The target is a DUF721 domain-containing protein from unclassified Planctomycetota, possibly a single domain of it.

Target sequence: MSQPKEIRDVLQRVLPGLKPPRGRAIERLQTAWREITTGKAAGQSRVKKLKQGVLIVEVDSAPMMHHLSEKDKECLLEELRGKVADVYIKEIRTRLARE

Starting minibinder sequence: GEEEFMKLVKEVVDYILENPEEFLKKKKRDKLFDLLDEIAPKLDEDGEDRVNVLYGALDAIIEEIKKKLKKKKKQ

Every structure and every verdict on binding below was computed from a model of the interface, and none was measured.

## Round 1: L17V and D34L

Swapping in L17V and D34L together ranked worse than the starting design, which remained the reference, the best binder so far. In binder helix 1, Leu17 had packed against target Ile7, which the shorter valine only grazed. In helix 3, Leu34 could not replace the hydrogen bond from Asp34 to target Gln52. Binder Asp37 also lost its salt bridge with target Lys51. Either swap could have been responsible.

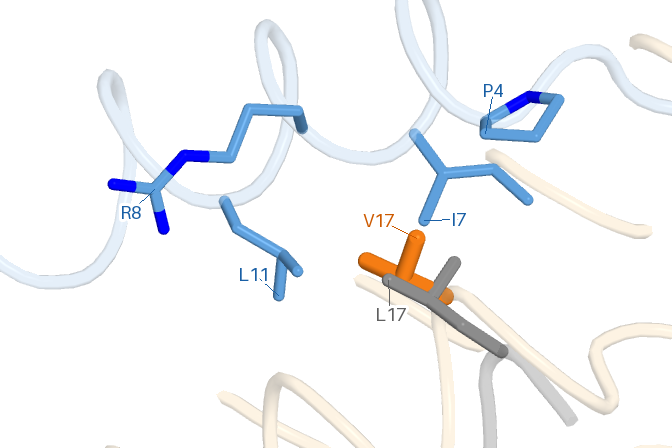
L17V, with the old side chain in gray, the new one in orange, and target Pro4, Ile7, Arg8 and Leu11 in blue. Throughout, dashed lines are the polar contacts of just the one model drawn; the text follows the consensus of the predictions, so the two can differ.

## Round 2: K68L

The K68L swap, in binder helix 4, was predicted to be neutral and was not kept. Leucine rested against target Glu6 just as lysine had, and binder Ile61 picked up a contact with target Val14. The positive charge at position 68 therefore seemed dispensable, despite its acidic neighbor.

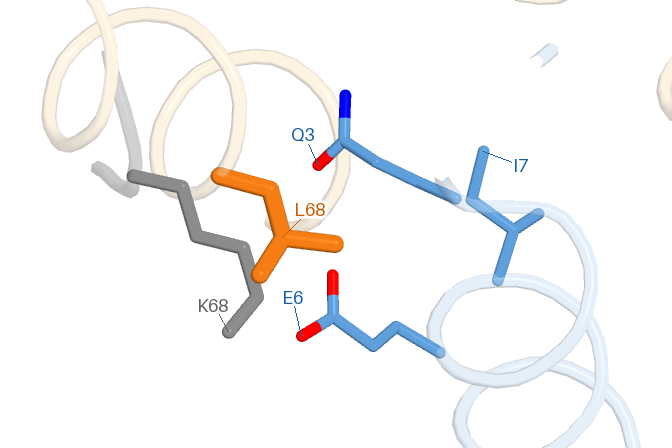
K68L beside target Gln3, Glu6 and Ile7.

## Round 3: K68I

K68I was expected to enhance affinity, and this design became the reference. Binder Ile68 kept the contact with target Glu6 and also reached target Ile7. Binder Ile61 again met target Val14, but that had brought no benefit in the leucine variant. The likelier explanation was shape: isoleucine branches closer to the backbone, which may have fitted it better against the hydrophobic Ile7.

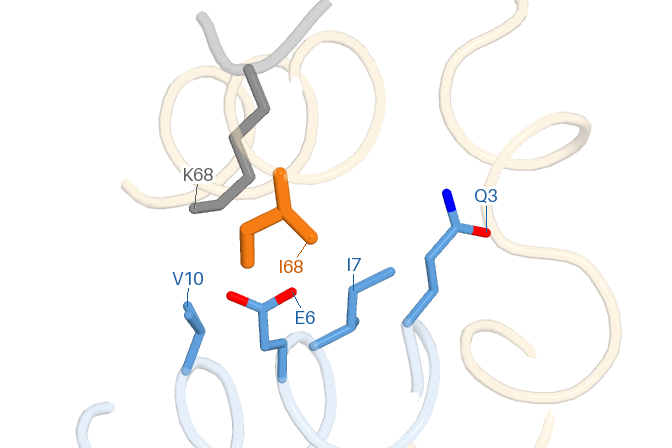
K68I with target Gln3, Glu6, Ile7 and Val10.

## Round 4: F33V

With F33V, the binder ranked far worse than the reference, so phenylalanine stayed. Both side chains touched target Gln52 from helix 3, but in the variant binder Asp37 lost its hydrogen bond to Gln52, and binder Asp59 no longer lay against target Tyr88. The large ring may have supported neighboring contacts in a way that valine could not.

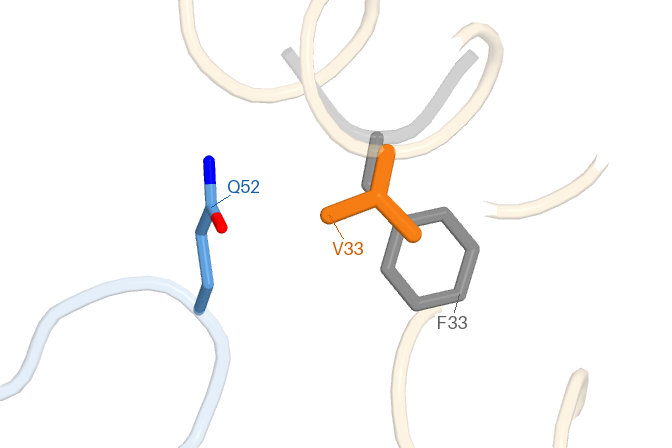
F33V next to target Gln52.

## Round 5: R50P and K72R

The helix 4 pair R50P and K72R was predicted to be strongly deleterious and was discarded. Locally, both swaps made new contacts. Pro50 settled against target Pro20, which Arg50 had only brushed, while position 72 traded packing on target Gln3 for a hydrogen bond to Ser2 and a salt bridge with Glu6.

Elsewhere, binder Glu45 lost its backbone hydrogen bond to target Arg24, and binder Asp49 and Asp59 lost packing against target Pro21 and Tyr88, respectively. Proline tends to distort helices and was the natural suspect, although neither swap was tested alone.

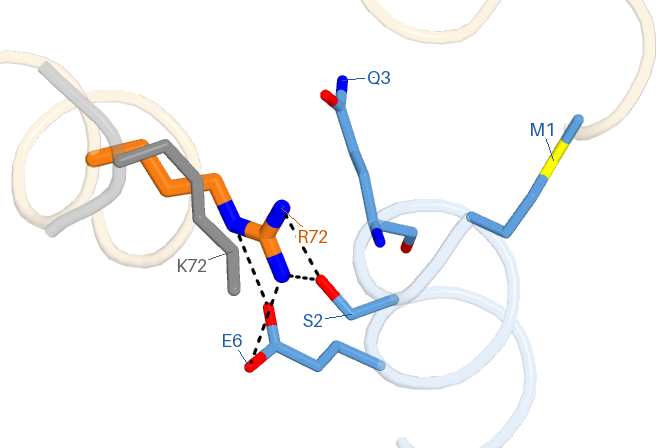
K72R among target Met1, Ser2, Gln3 and Glu6.

## Round 6: N52F

N52F was expected to reduce affinity sharply, leaving the reference unchanged. From binder helix 4, Asn52 had leaned on target Tyr88 and hydrogen-bonded to its backbone. The variant could not be placed reliably on the target, so its contacts were unknown. Phenylalanine is bulkier and lacks the amide needed for that bond, and either difference may have mattered.

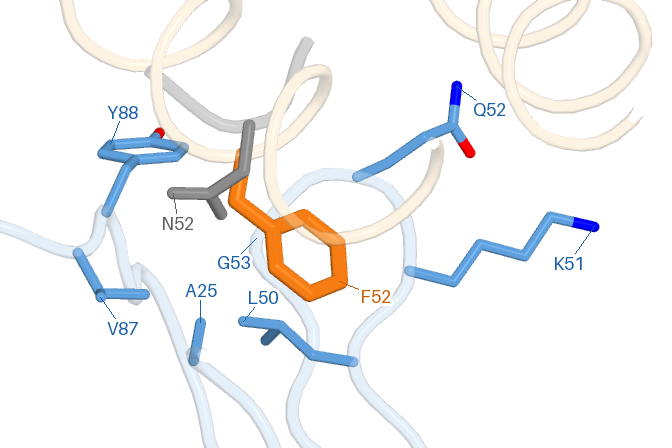
N52F with nearby target residues, including Ala25, Leu50, Val87 and Tyr88.

## Round 7: L54Y

The L54Y swap ranked far worse and was dropped. Tyrosine, like leucine, contacted target Leu18 from helix 4. Binder Val53 gained a contact with target Pro20, while the backbone hydrogen bond from binder Glu45 to target Arg24 disappeared. A larger, more polar side chain may have shifted the fit, though these changes did not clearly explain so large a penalty.

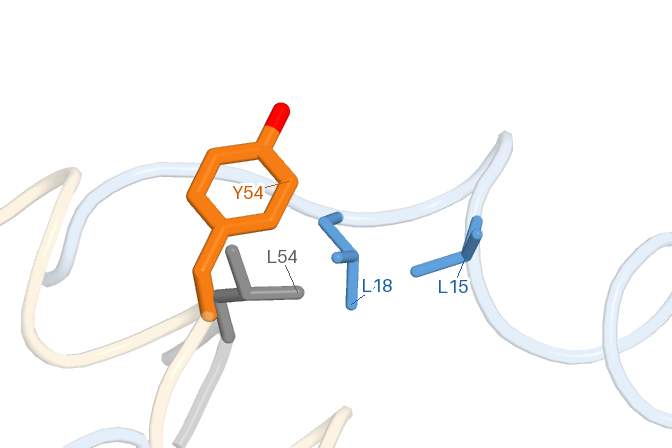
L54Y near target Leu15 and Leu18.

## Round 8: K72H

Predicted to be beneficial, K72H joined K68I in the reference. Near the end of binder helix 4, Lys72 had touched target Gln3. Histidine preserved that contact, added packing against target Ser2 and hydrogen-bonded to target Glu6. Its compact, polar ring appeared to suit this polar end of the target well enough to outweigh a lost contact between binder Ile65 and target Ile7.

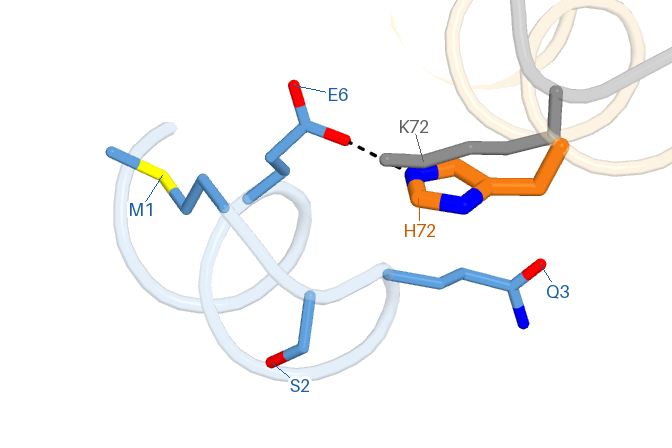
K72H alongside target Met1, Ser2, Gln3 and Glu6.

## Round 9: V13A and Y55T

Together, V13A and Y55T were predicted to be helpful, and both were carried forward. In helix 1, Ala13 only skimmed target Leu11 and Leu15, where valine had packed. In helix 4, Thr55 retained tyrosine's contacts with target Gln52 and Tyr88.

Binder Leu17 exchanged target Leu11 for Pro4, and binder Asp46 gained a salt bridge with target Arg24. Binder Asp37 gave up its salt bridge with target Lys51 and its packing against Gln52, while keeping the hydrogen bond. The smaller side chains may have let the binder settle differently, but neither swap could be credited individually.

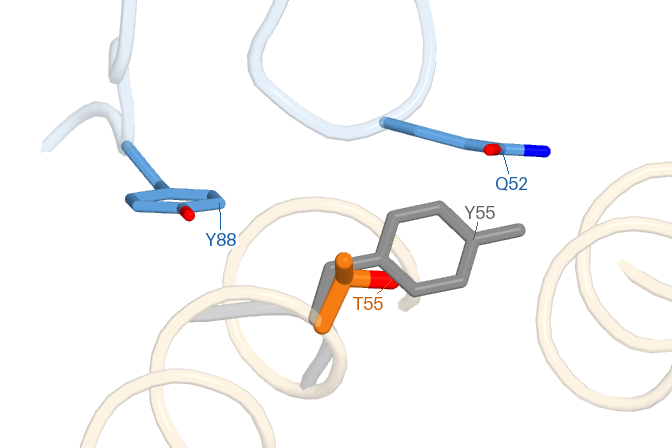
Y55T beside target Gln52 and Tyr88.

## Round 10: F5W

F5W was predicted to be harmless but offered no gain, so it was not adopted. Phe5 in binder helix 1 had rested on target Leu18, whereas tryptophan made only glancing contact. This suggested that close packing at position 5 contributed little.

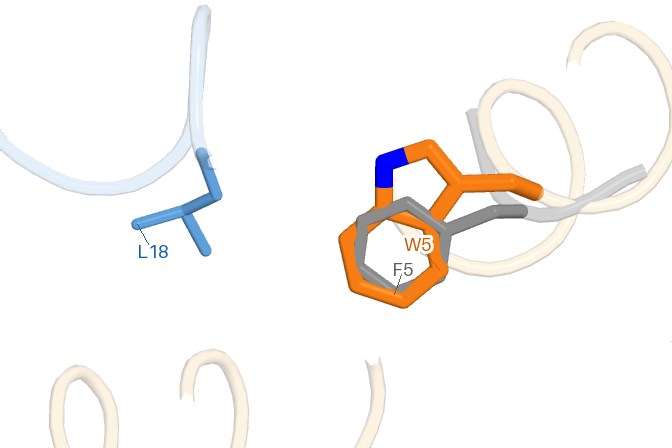
F5W near target Leu18.

## Round 11: D37N

The D37N variant ranked far worse than the reference and was set aside. Asp37 in binder helix 3 had hydrogen-bonded to target Gln52, and with asparagine no trustworthy arrangement of the complex emerged. The two side chains are nearly the same size, so the result pointed to the negative charge or the hydrogen-bonding pattern of the carboxylate, even though the salt bridge with target Lys51 was already gone.

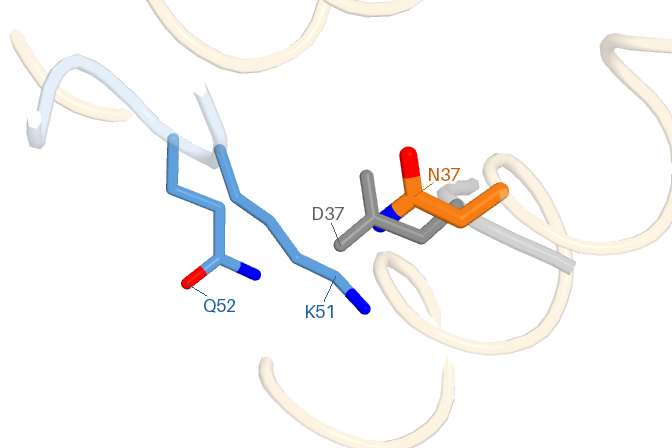
D37N with target Lys51 and Gln52.

## Round 12: N52K

N52K was predicted to be very harmful, and asparagine was retained. As with phenylalanine, the binder's position became too uncertain for contacts to be read. Lysine can donate hydrogen bonds, but it is long and charged, and probably could not reproduce the fit of the short, neutral amide against the backbone of target Tyr88.

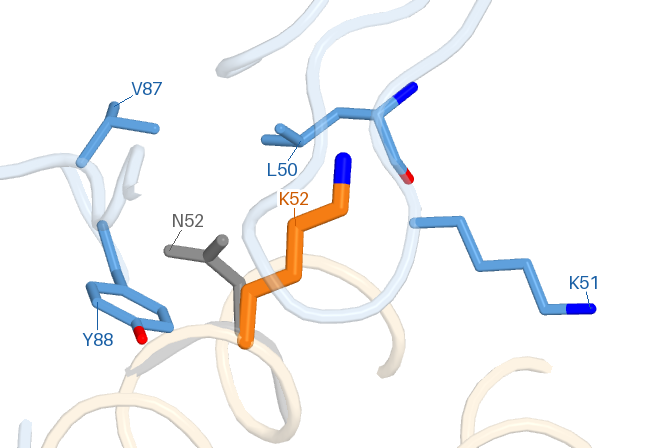
N52K laid onto the earlier design's pose, with target Leu50, Lys51, Val87 and Tyr88.

## Round 13: A57M

The A57M swap was expected to reduce affinity and was not kept. Methionine contacted target Leu18 from helix 4, as alanine had, and binder Val9 now reached that leucine too. However, binder Asp46 lost its salt bridge with target Arg24. Extra bulk in an already filled spot may have nudged the helix enough to disturb a distant contact.

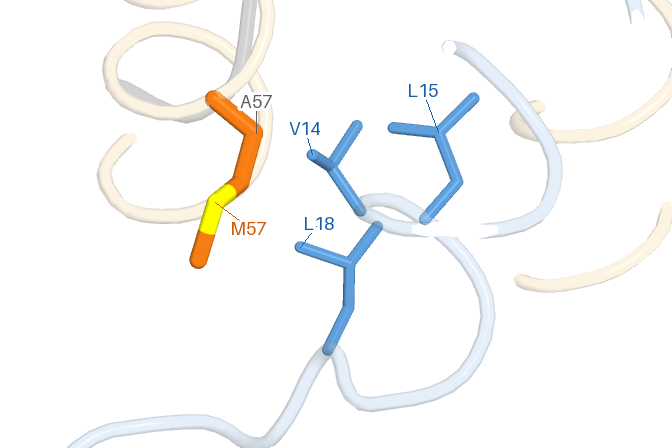
A57M facing target Val14, Leu15 and Leu18.

## Round 14: I61F

I61F ranked far worse, and the reference stood. In binder helix 4, Ile61 had sat against target Val10 and Val14, whereas phenylalanine met Ile7, Val10 and Leu11. Binder Leu17 also regained target Leu11. Farther along helix 4, the Asp46 salt bridge with target Arg24 broke, Arg50 left target Pro20, and Ala57 left target Leu18. The ring may have acted as a wedge, gaining local contact at the expense of the rest of the helix.

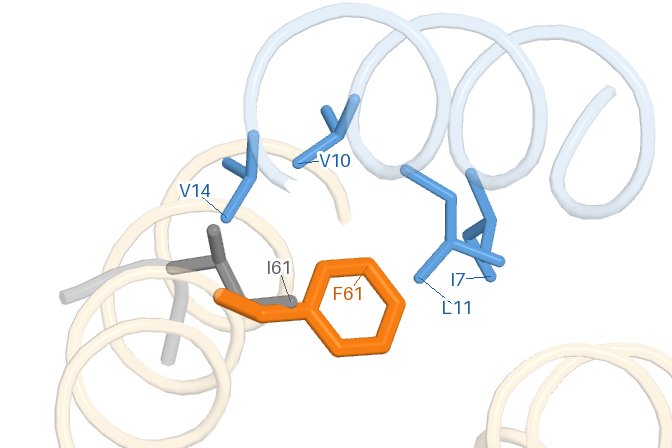
I61F among target Ile7, Val10, Leu11 and Val14.

## Round 15: E45Y and N52I

Combining E45Y with N52I was predicted to be severely deleterious, and neither was adopted. Glu45, in a binder loop, had formed a salt bridge with target Arg24, and binder Asn52 had bonded to the backbone of target Tyr88. Neither replacement had the chemistry for the same interaction, and the modeled complex was unreliable. The result echoed the earlier swaps at position 52, although E45Y could also have contributed.

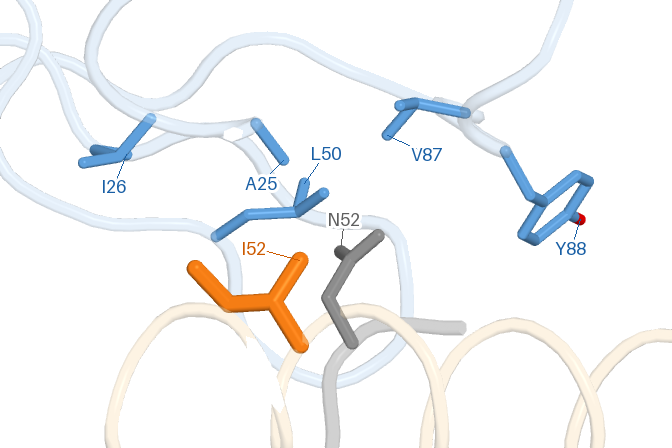
N52I with target Ala25, Ile26, Leu50, Val87 and Tyr88.

## Round 16: V53R

With V53R, affinity was expected to fall, so valine stayed. Val53 in binder helix 4 had nestled against target Leu18 and Pro21. Arginine instead lay against target Lys19 and Asp86 and hydrogen-bonded to the Lys19 backbone. Binder Asp46 and Arg50 gained contact with target Pro21, but Arg50 lost target Pro20 and binder Ala57 lost target Leu18. The new polar contacts apparently did not repay the lost hydrophobic packing.

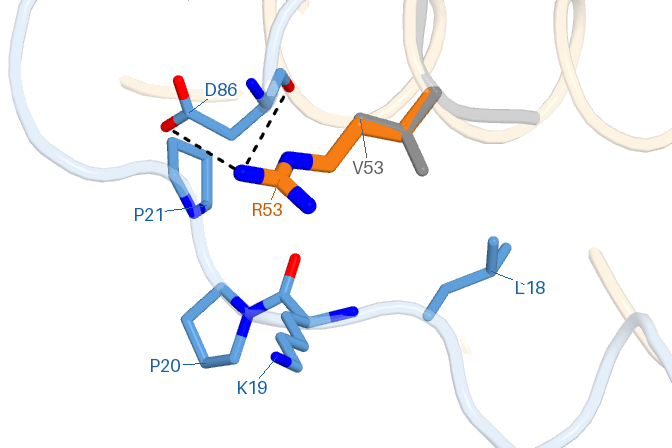
V53R near target Leu18, Lys19, Pro20, Pro21 and Asp86.

## The resulting design

The best design was the reference established in round 9. It carried V13A, Y55T, K68I and K72H, ranked far better than the start, and had a confidently predicted interface.

Final sequence: GEEEFMKLVKEVADYILENPEEFLKKKKRDKLFDLLDEIAPKLDEDGEDRVNVLTGALDAIIEEIKKILKKHKKQ

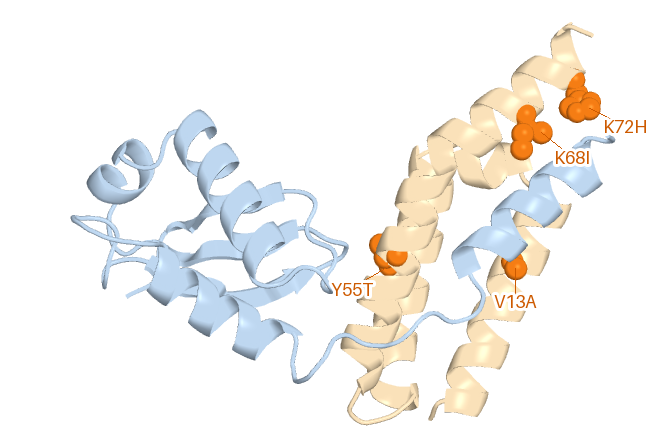
The whole final complex, with the target in pale blue, the binder in pale orange, and side chains that differ from the start as orange spheres.

## What the predictions favored

The predictions favored a binder that laid modestly sized hydrophobic side chains along the target's first helix and the following loop, from Ile7 to Pro21. Binder Val53, Leu54, Ala57 and Ile61 supplied much of that surface, and the larger replacement tried at each ranked worse. Near the target's N-terminus, the preferred residues were isoleucine at binder position 68, reaching target Ile7, and histidine at 72, bonding to target Glu6. Ala13 and Thr55 were favored as a pair, while position 5 tolerated either aromatic residue tried.

The polar contacts appeared to need precise chemistry: asparagine at binder position 52 for the backbone of target Tyr88, and aspartate at 37 for target Gln52, with binder Phe33 alongside. The acidic binder residues Glu45 and Asp46 paired with target Arg24, although neither was tested alone.

The predictions argued against replacing binder Asn52 or Asp37, shrinking Phe33, crowding the hydrophobic face of helix 4 and, less certainly, putting proline in that helix. They also favored judging a swap across the whole interface, since new local contacts often came with losses farther away.